User: Which surface of ribonuclease VapC, from an unclassified Candidatus Kentron, does this 94-residue minibinder cover?

Target: MMLLDTHIWIRWLSGKSLPRTILSLVETTDPLAISAISCWELVLLSKRNRIKLPLPADEWIERGTMAVGIQCLPLDERILVLAASLSEHHRDPADRMIIATAIAYDAELISFDAIFSDYATSSGLKLIA

Starting binder: DDDDDLDEKKEEVKKLLKIFLKLVKKIKDDEEKKLFKKIAKVFGDIFIAFIDSDEDEENKNQAFNLLYRMLRRLIRRASKDFAEEFLKDLKKAQ

Folding the sequences together gives this model.
Amino acid sequence: MMLLDTHIWIRWLSGKSLPRTILSLVETTDPLAISAISCWELVLLSKRNRIKLPLPADEWIERGTMAVGIQCLPLDERILVLAASLSEHHRDPADRMIIATAIAYDAELISFDAIFSDYATSSGLKLIA
Amino acid sequence: DDDDDLDEKKEEVKKLLKIFLKLVKKIKDDEEKKLFKKIAKVFGDIFIAFIDSDEDEENKNQAFNLLYRMLRRLIRRASKDFAEEFLKDLKKAQ
Repeated sequence: MMLLDTHIWIRWLSGKSLPRTILSLVETTDPLAISAISCWELVLLSKRNRIKLPLPADEWIERGTMAVGIQCLPLDERILVLAASLSEHHRDPADRMIIATAIAYDAELISFDAIFSDYATSSGLKLIA
Repeated sequence: DDDDDLDEKKEEVKKLLKIFLKLVKKIKDDEEKKLFKKIAKVFGDIFIAFIDSDEDEENKNQAFNLLYRMLRRLIRRASKDFAEEFLKDLKKAQ
């Protein structure tokens, strides 16, 4: 299973540029997923005018998940406890939820953010940059 | 060196939409067929909205990238044999 971070998922869904290797992985990987927290981040970015959506947020999320066979993985108690227990390399709660989701599902996280590499060492996060 | 990429992407998206519609016609399960018809209509409407629009070239490129990525993923997940036929069509375009 591969998990997309929020930035890669939003860029893919927006048609913005991505590295060729990441485009190939997103095209061919099954199962492919996002964390439910990425949906929350999309809505917040839209509400704060940090991104412009061509459709209402719930319709846009459906296109970026169900319509293209990308699973939306729920947050459960185990993931929330794990996210809260992570080392303090990174403070962003949403990113900690994504890291915890990847660890809980034994998924490879696809991300541009080098900060996540600290969790590969400390918590066994599988990272694809 | 990428100036013909937009017109090439437009034609590729049009081919992908045709392939996807052929796939949808072959679906035997009524509920699955209904879902995929709805998806095909949505993607077709996005394509039509941008082909005749006054949007700048970057916005058109992003819209066609979106459709290209989504259609390729859907076609590959739906059928191995259909994906092989799709790859033949891309080779002809080269």

Advisor: It covers a hydrophobic patch formed by the target's Trp12, Leu13, Trp60, Ala67 and Val68, bordered by exposed backbone and the charged Glu27, Asp30 and Arg63. The binder's third helix supplies most of the contacts, helped by its second. Every structure and binding outcome discussed here is a computational prediction, with no measurement behind it.

User: Take each variant against the best design so far, the parent sequence. What do the binder changes p.Ile46Tyr, p.Leu66Asp and p.Arg73Ala do?

Advisor: Predicted affinity falls sharply, and no reliable binding mode emerges. In the parent sequence, Arg73 hydrogen-bonds to the target backbone at Val26, Thr29, Val68 and Gly69, which alanine's side chain cannot do. Asp66 also puts a charge where leucine meets the target's Leu13 and Trp60. Either could be costly.

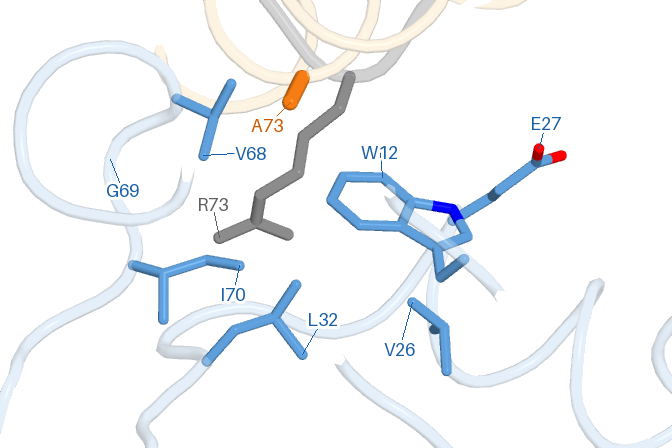
The change p.Arg73Ala, with the old side chain gray, the new one orange, and target residues including Val26, Val68 and Gly69 blue. Throughout, dashed lines are the polar contacts of just the one model drawn; only those that persist from model to model count as bonds in the text.

User: What about p.Phe64Tyr, p.Asn65Lys and p.Arg69Tyr in the third helix?

Advisor: Predicted affinity drops steeply. The binder's Arg69 normally hydrogen-bonds to the target backbone at Arg11, Trp12 and Lys16, and its Asn65 does so at Gly15. Disturbing these bonds may matter, but the new arrangement is too uncertain to read.

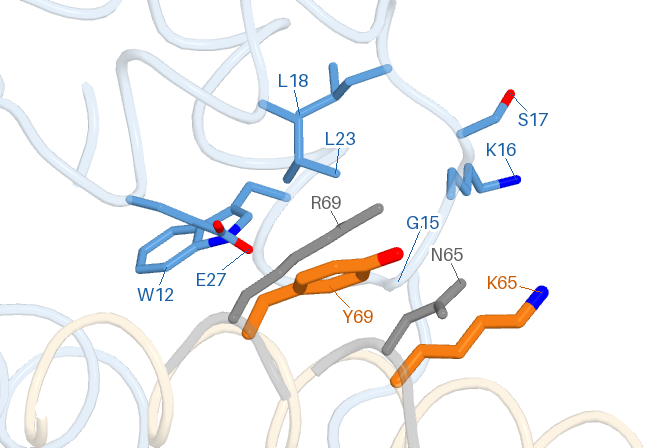
The changes p.Arg69Tyr and p.Asn65Lys beside target Trp12, Gly15 and Lys16.

User: And p.Val42Ser, p.Arg73Tyr and p.Arg76Tyr?

Advisor: Predicted affinity falls, though less severely, and the binder's placement is uncertain. Tyrosines probably reproduce neither Arg73's backbone bonds nor Arg76's salt bridge to target Glu27. Serine also offers less nonpolar surface to target Arg63.

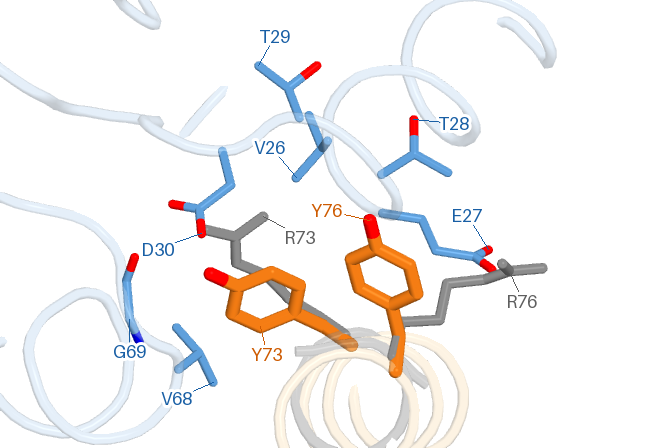
The changes p.Arg73Tyr and p.Arg76Tyr, overlaid on the parent pose near target Glu27, Thr28 and Val68.

User: How do p.Leu66Met, p.Arg69Lys and p.Arg77Lys fare?

Advisor: They bring a large fall in predicted affinity, with no dependable model of the complex. Lysine keeps the charge but lacks the branched guanidinium through which Arg69 engages the target backbone and Arg77 pairs with target Asp30. Charge alone may be insufficient, although the methionine could also contribute.

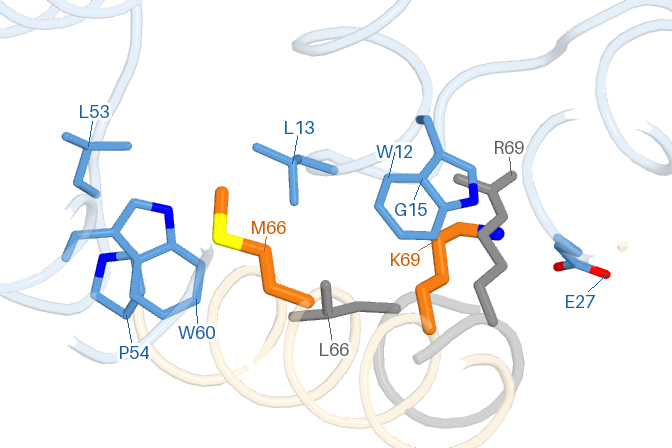
The changes p.Arg69Lys and p.Leu66Met with target Trp12, Leu13 and Trp60.

User: What happens with p.Phe43Ser and p.Ile46Glu in the second helix?

Advisor: Predicted affinity is about the same, so the parent sequence stays. Binder position 43 loses its contact with target Val68, and Met70 its contact with target Trp12. Position 46, previously without a steady partner, gains a salt bridge to target Arg63, which may offset those losses.

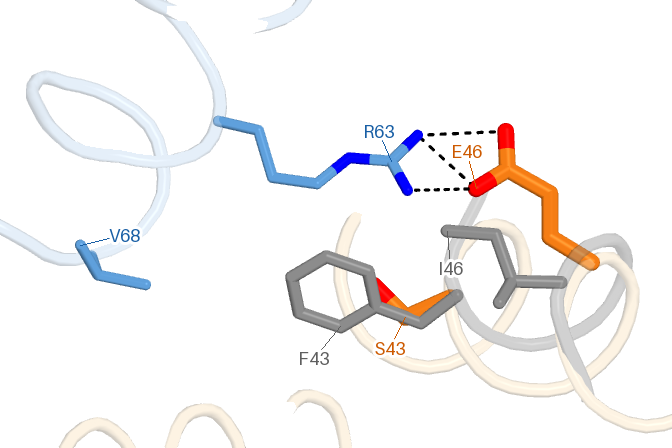
The changes p.Ile46Glu and p.Phe43Ser with target Arg63 and Val68.

User: What about p.Phe43Ala, p.Leu66Val and p.Arg69Ile?

Advisor: Predicted affinity falls a long way, and the binder cannot be placed reliably. Smaller side chains at 43 and 66 may cover the target's Val68, Leu13 and Trp60 less well, while isoleucine cannot supply Arg69's hydrogen bonds.

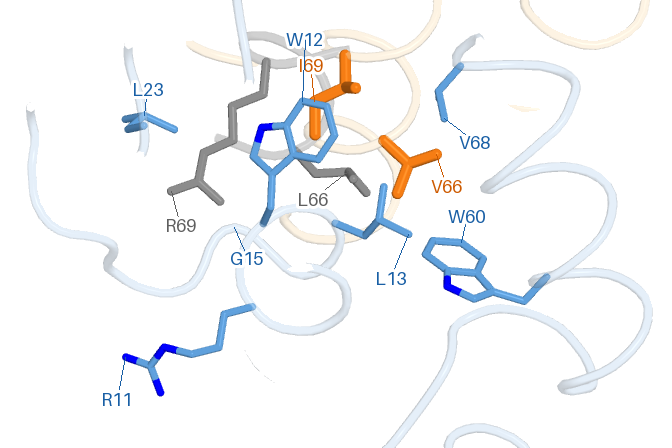
The changes p.Arg69Ile and p.Leu66Val near target Trp12, Leu13 and Trp60.

User: And p.Gln62His with p.Met70His?

Advisor: Here predicted affinity falls heavily, leaving the interface unresolved. In the parent sequence, Gln62 rests against target Gly15 and Lys16, and Met70 against target Trp12 and Val68. A polar, rigid histidine plausibly suits that second, hydrophobic site poorly, but the two effects cannot be separated.

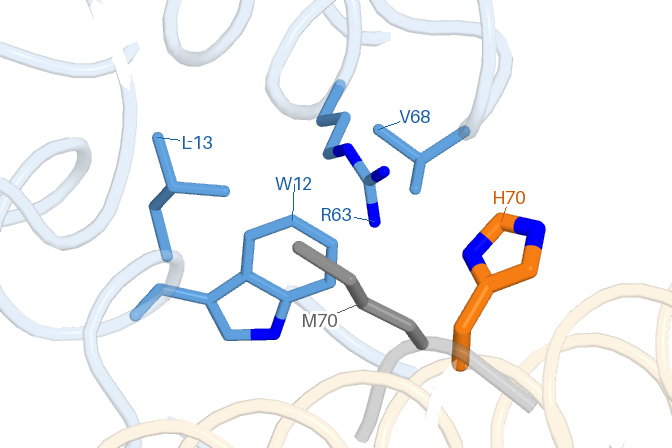
The change p.Met70His among target Trp12, Leu13 and Val68.

User: What comes of p.Ile46Val, p.Arg69Lys and p.Arg76Leu?

Advisor: A steep fall in predicted affinity, without a trustworthy pose. Leucine cannot keep Arg76's salt bridge to target Glu27, and lysine may imitate Arg69's backbone bonding poorly. The binder's Ile46 has no steady contact to lose.

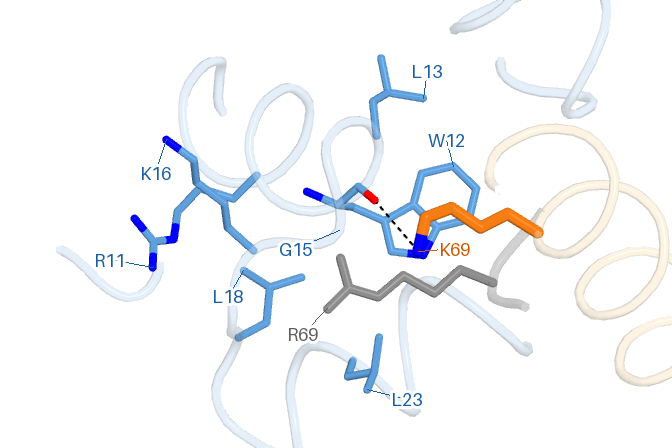
The change p.Arg69Lys beside target Arg11, Trp12 and Lys16.

User: How about p.Arg72Trp, p.Arg73Leu and p.Arg77Glu?

Advisor: Predicted affinity falls sharply, and no clear docking remains. The variant removes the arginines that pair with target Glu27 and Asp30, along with Arg73's backbone bonds. The new Glu77 might also repel that acidic edge.

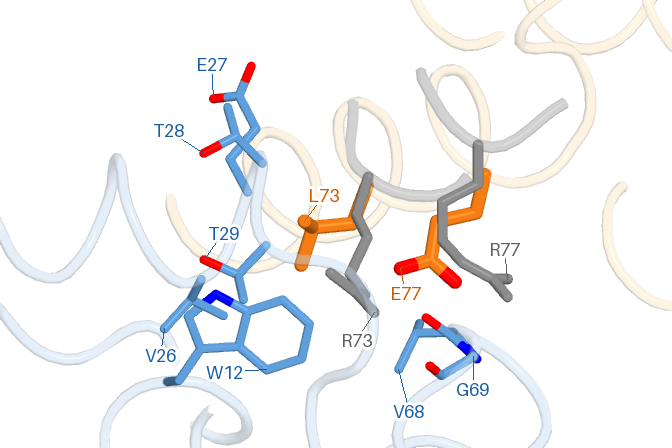
The changes p.Arg73Leu and p.Arg77Glu, overlaid on the parent pose near target Val26, Thr29 and Gly69.

User: What do p.Asp3Pro and p.Leu66Phe do?

Advisor: Predicted affinity rises, and this becomes the parent sequence. Phe66 keeps the contact with target Leu13 and trades target Trp60 for Pro54, while the binder's Arg73 gains target Trp12. Aromatic rings often sit well against proline, which may help here. Position 3, in the first helix, makes no steady contact before or after, but its contribution cannot be excluded.

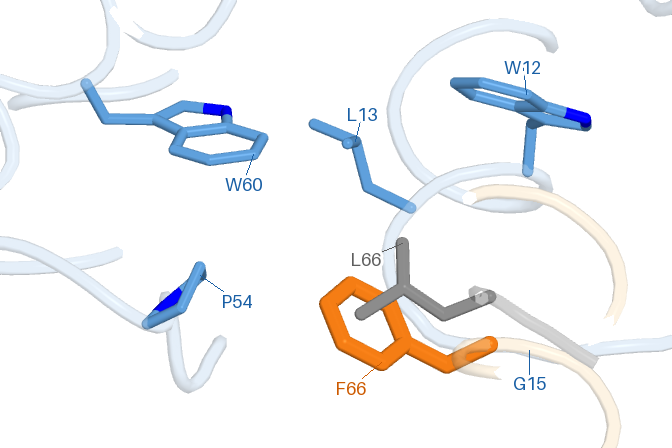
The change p.Leu66Phe with target Leu13, Pro54 and Trp60.

User: What about p.Lys38Leu and p.Arg69Tyr on that background?

Advisor: Predicted affinity falls far below that of the parent sequence, and the geometry becomes uncertain. Leucine gives up Lys38's salt bridge from the second helix to target Glu59, and bulky tyrosine may not fit where Arg69 reaches the target backbone.

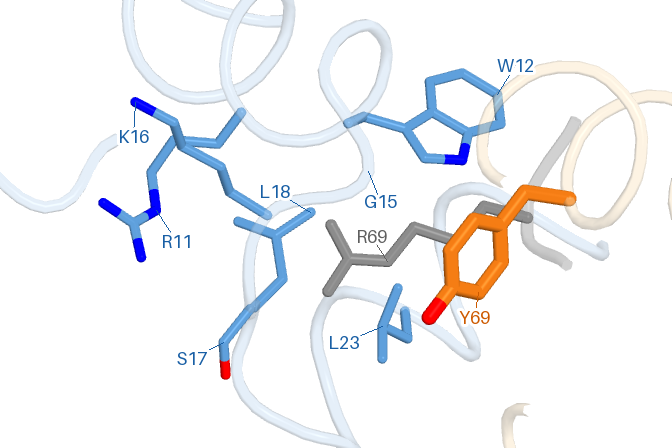
The change p.Arg69Tyr near target Arg11, Trp12 and Lys16.

User: And p.Phe43Arg, p.Arg69Leu and p.Arg76Asp?

Advisor: There is a large drop in predicted affinity, with no credible pose to inspect. Leucine forfeits Arg69's hydrogen bonds. Aspartate replaces an arginine lying against target Thr28, perhaps bringing negative charge too near target Glu27. The binder's Phe43 has no steady contact in this parent sequence.

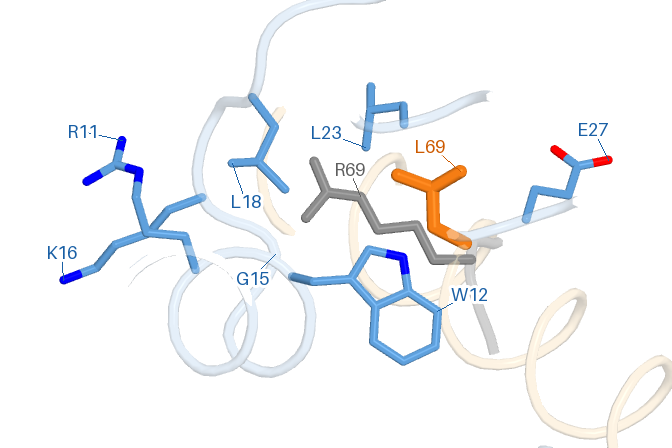
The change p.Arg69Leu, overlaid on the parent pose beside target Trp12, Gly15 and Leu23.

User: How do p.Arg69Ala, p.Met70Leu and p.Arg76Gln fare?

Advisor: Predicted affinity rises, and all three are carried forward. The binder shifts its pose. Ala69 gives up the backbone bonds and sits against target Trp12 and Leu13. Leu70 keeps target Val68 but exchanges Trp12 and Trp60 for Leu13 and Arg63, and Gln76 touches target Glu27 as well as Thr28.

In the second helix, Val42 and Phe43 gain contact with target Arg63, and Phe43 with target Ala67. Some contacts with the target's Gly15 and Pro54 disappear. Arg69 is therefore dispensable in this combination, perhaps because a small replacement lets the helix settle differently, as the larger ones may not.

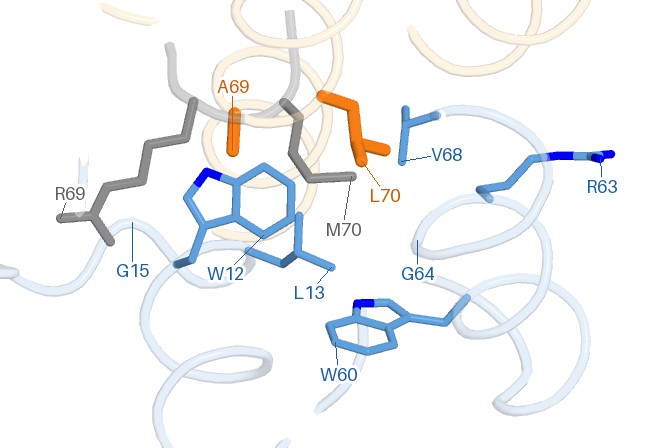
The changes p.Arg69Ala and p.Met70Leu with target Trp12, Leu13, Arg63 and Val68.

User: What happens with p.Val42Glu, p.Ile46Met and p.Asp52Asn?

Advisor: Predicted affinity holds roughly level, and the parent sequence is kept. Glu42 loses valine's contact with target Arg63, while Met46 reaches that residue and retains target Leu55. The binder's Phe50 gains target Leu55, but its Phe43 loses target Val68, so the exchanges may cancel. Position 52 stays out of steady contact.

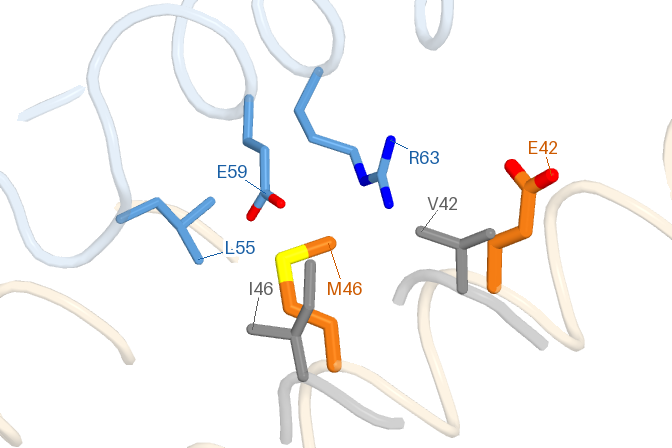
The changes p.Ile46Met and p.Val42Glu near target Leu55, Glu59 and Arg63.

User: And p.Val42Glu with p.Ala63Trp and p.Leu74Trp?

Advisor: Predicted affinity falls steeply despite new contacts. Binder Trp63 adds target Leu55 to Pro54, and Trp74 keeps target Val68 while hydrogen-bonding to the backbone of target Ala67. However, Glu42 loses target Arg63, and Phe43 loses the target's Arg63, Ala67 and Val68. The bulky rings may be holding the second helix away.

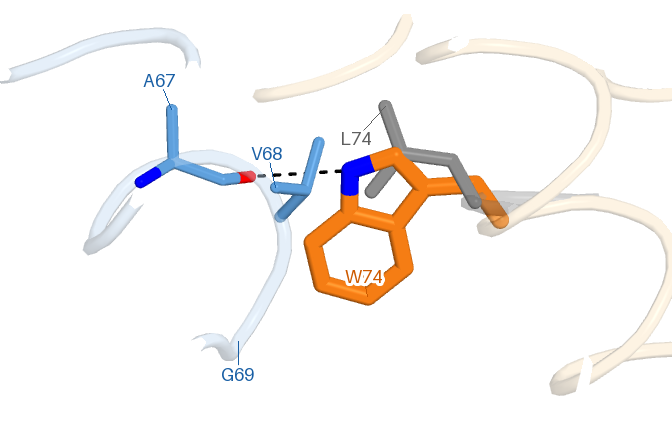
The change p.Leu74Trp beside target Ala67, Val68 and Gly69.

User: What about p.Ile39Tyr, p.Ile46Asp and p.Phe66Ala?

Advisor: This variant raises predicted affinity and becomes the parent sequence. Tyr39 lies against target Ala67, which isoleucine only grazes. Asp46 exchanges contact with target Leu55 for a salt bridge to target Arg63. Ala66 meets the target's Ser14 and Trp60, whereas phenylalanine touches Leu13, Leu55, Trp60 and Arg63.

Elsewhere, the binder's Phe50 gains target Leu55, its Leu70 gains target Trp12, and its Gln62 loses target Pro54. Binder Glu55 takes over target Lys52 from Asp56 and Asn59. Removing the ring may free target Arg63 to pair with the aspartate, though no change is tested alone.

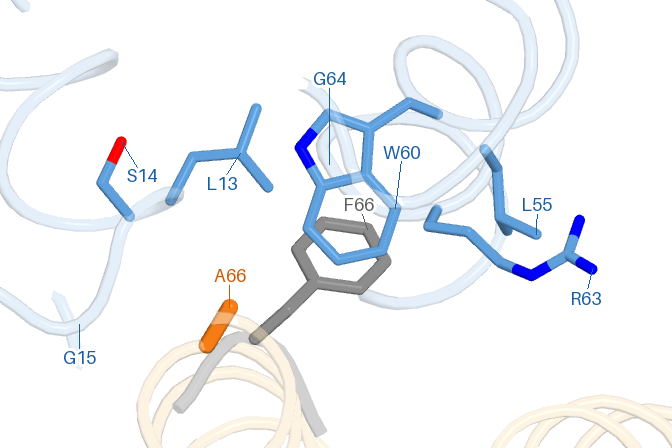
The change p.Phe66Ala with target Ser14, Trp60 and Arg63.

User: What do p.Asp46Trp, p.Arg73Glu and p.Leu74Arg do?

Advisor: Predicted affinity plunges, and the complex cannot be modelled with confidence. Tryptophan removes the salt bridge to target Arg63. Glutamate cannot donate Arg73's hydrogen bonds and probably faces backbone oxygens unfavorably, while Arg74 brings charge near the target's nonpolar Ala67 and Val68.

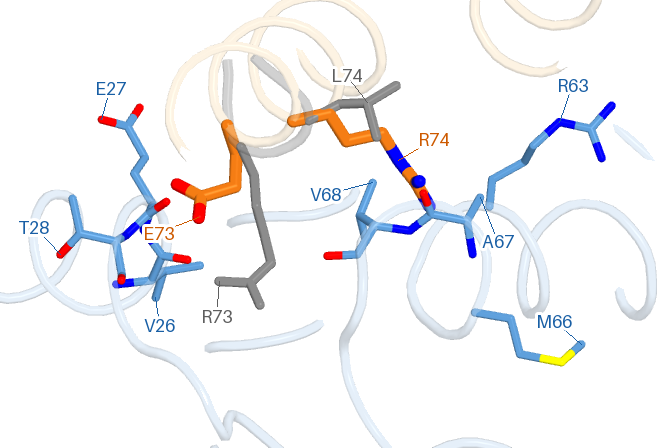
The changes p.Arg73Glu and p.Leu74Arg, overlaid on the parent pose near target Val26, Ala67 and Val68.

User: How about p.Tyr39Ile, p.Asn59Asp and p.Asn65Lys?

Advisor: The fall in predicted affinity is large. Ile39 loses target Ala67, Phe50 loses target Leu55, and Arg77 loses target Val68. Yet Asp59 meets target Lys52 more fully than asparagine does, and Lys65 still touches target Gly15. These modest differences only partly explain so large a drop.

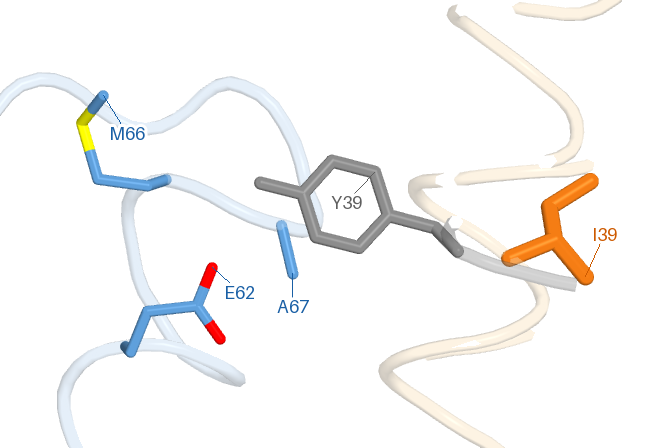
The change p.Tyr39Ile near target Glu62, Met66 and Ala67.

User: And p.Ala66Gln with p.Arg73Val?

Advisor: Predicted affinity falls sharply, with no reliable placement. Valine can neither make Arg73's backbone bonds nor match its reach across the target's Trp12, Leu32 and Ile70. Glutamine may also fit poorly where alanine meets target Ser14 and Trp60.

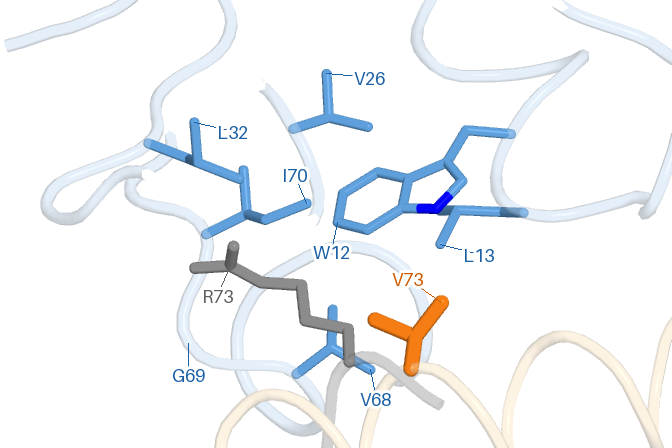
The change p.Arg73Val among target Trp12, Val26, Leu32 and Val68.

User: Which design comes out best overall?

Advisor: The best carries p.Asp3Pro, p.Ile39Tyr, p.Ile46Asp, p.Leu66Ala (by way of phenylalanine), p.Arg69Ala, p.Met70Leu and p.Arg76Gln. Its predicted affinity is far above the starting binder's, and its interface is modelled with confidence.

Final binder: DDPDDLDEKKEEVKKLLKIFLKLVKKIKDDEEKKLFKKYAKVFGDDFIAFIDSDEDEENKNQAFNALYALLRRLIQRASKDFAEEFLKDLKKAQ

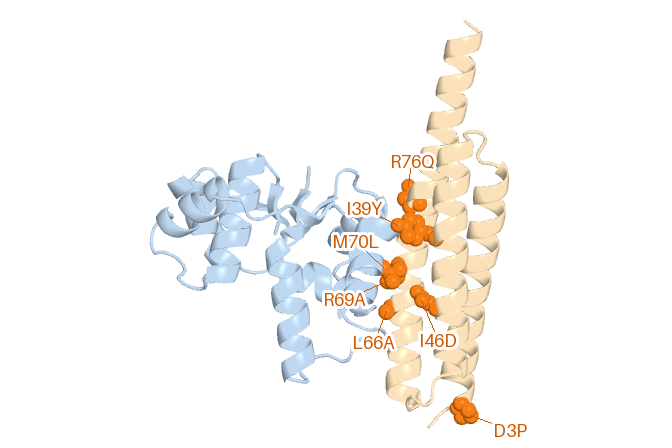
The whole final complex, with the target pale blue, the binder pale orange and side chains that differ from the start as orange spheres.

User: So what does this target want from a binder?

Advisor: The predictions favor arginine at binder position 73, bonding to the target backbone at Val26, Thr29, Val68 and Gly69. Every variant replacing it fares worse, though each includes other changes. Beside it, they favor a compact nonpolar face, with leucine at 70 and alanines at 66 and 69, over the target's Trp12, Leu13, Trp60 and Val68.

On the second helix, the favored design has aromatic residues at 39 and 43 against target Ala67, another at 50 against target Leu55, and an acid at 46 for target Arg63. Around the rim, the binder's Glu55, Arg72 and Lys80 pair with the target's Lys52, Glu27 and Asp30, respectively.

The predictions argue against tryptophans at 63 and 74 together, histidines at 62 and 70 together, replacements larger than alanine at 69, and acids facing the target's acidic edge. These preferences come from combined changes, so each may depend on its neighbors and on the pose.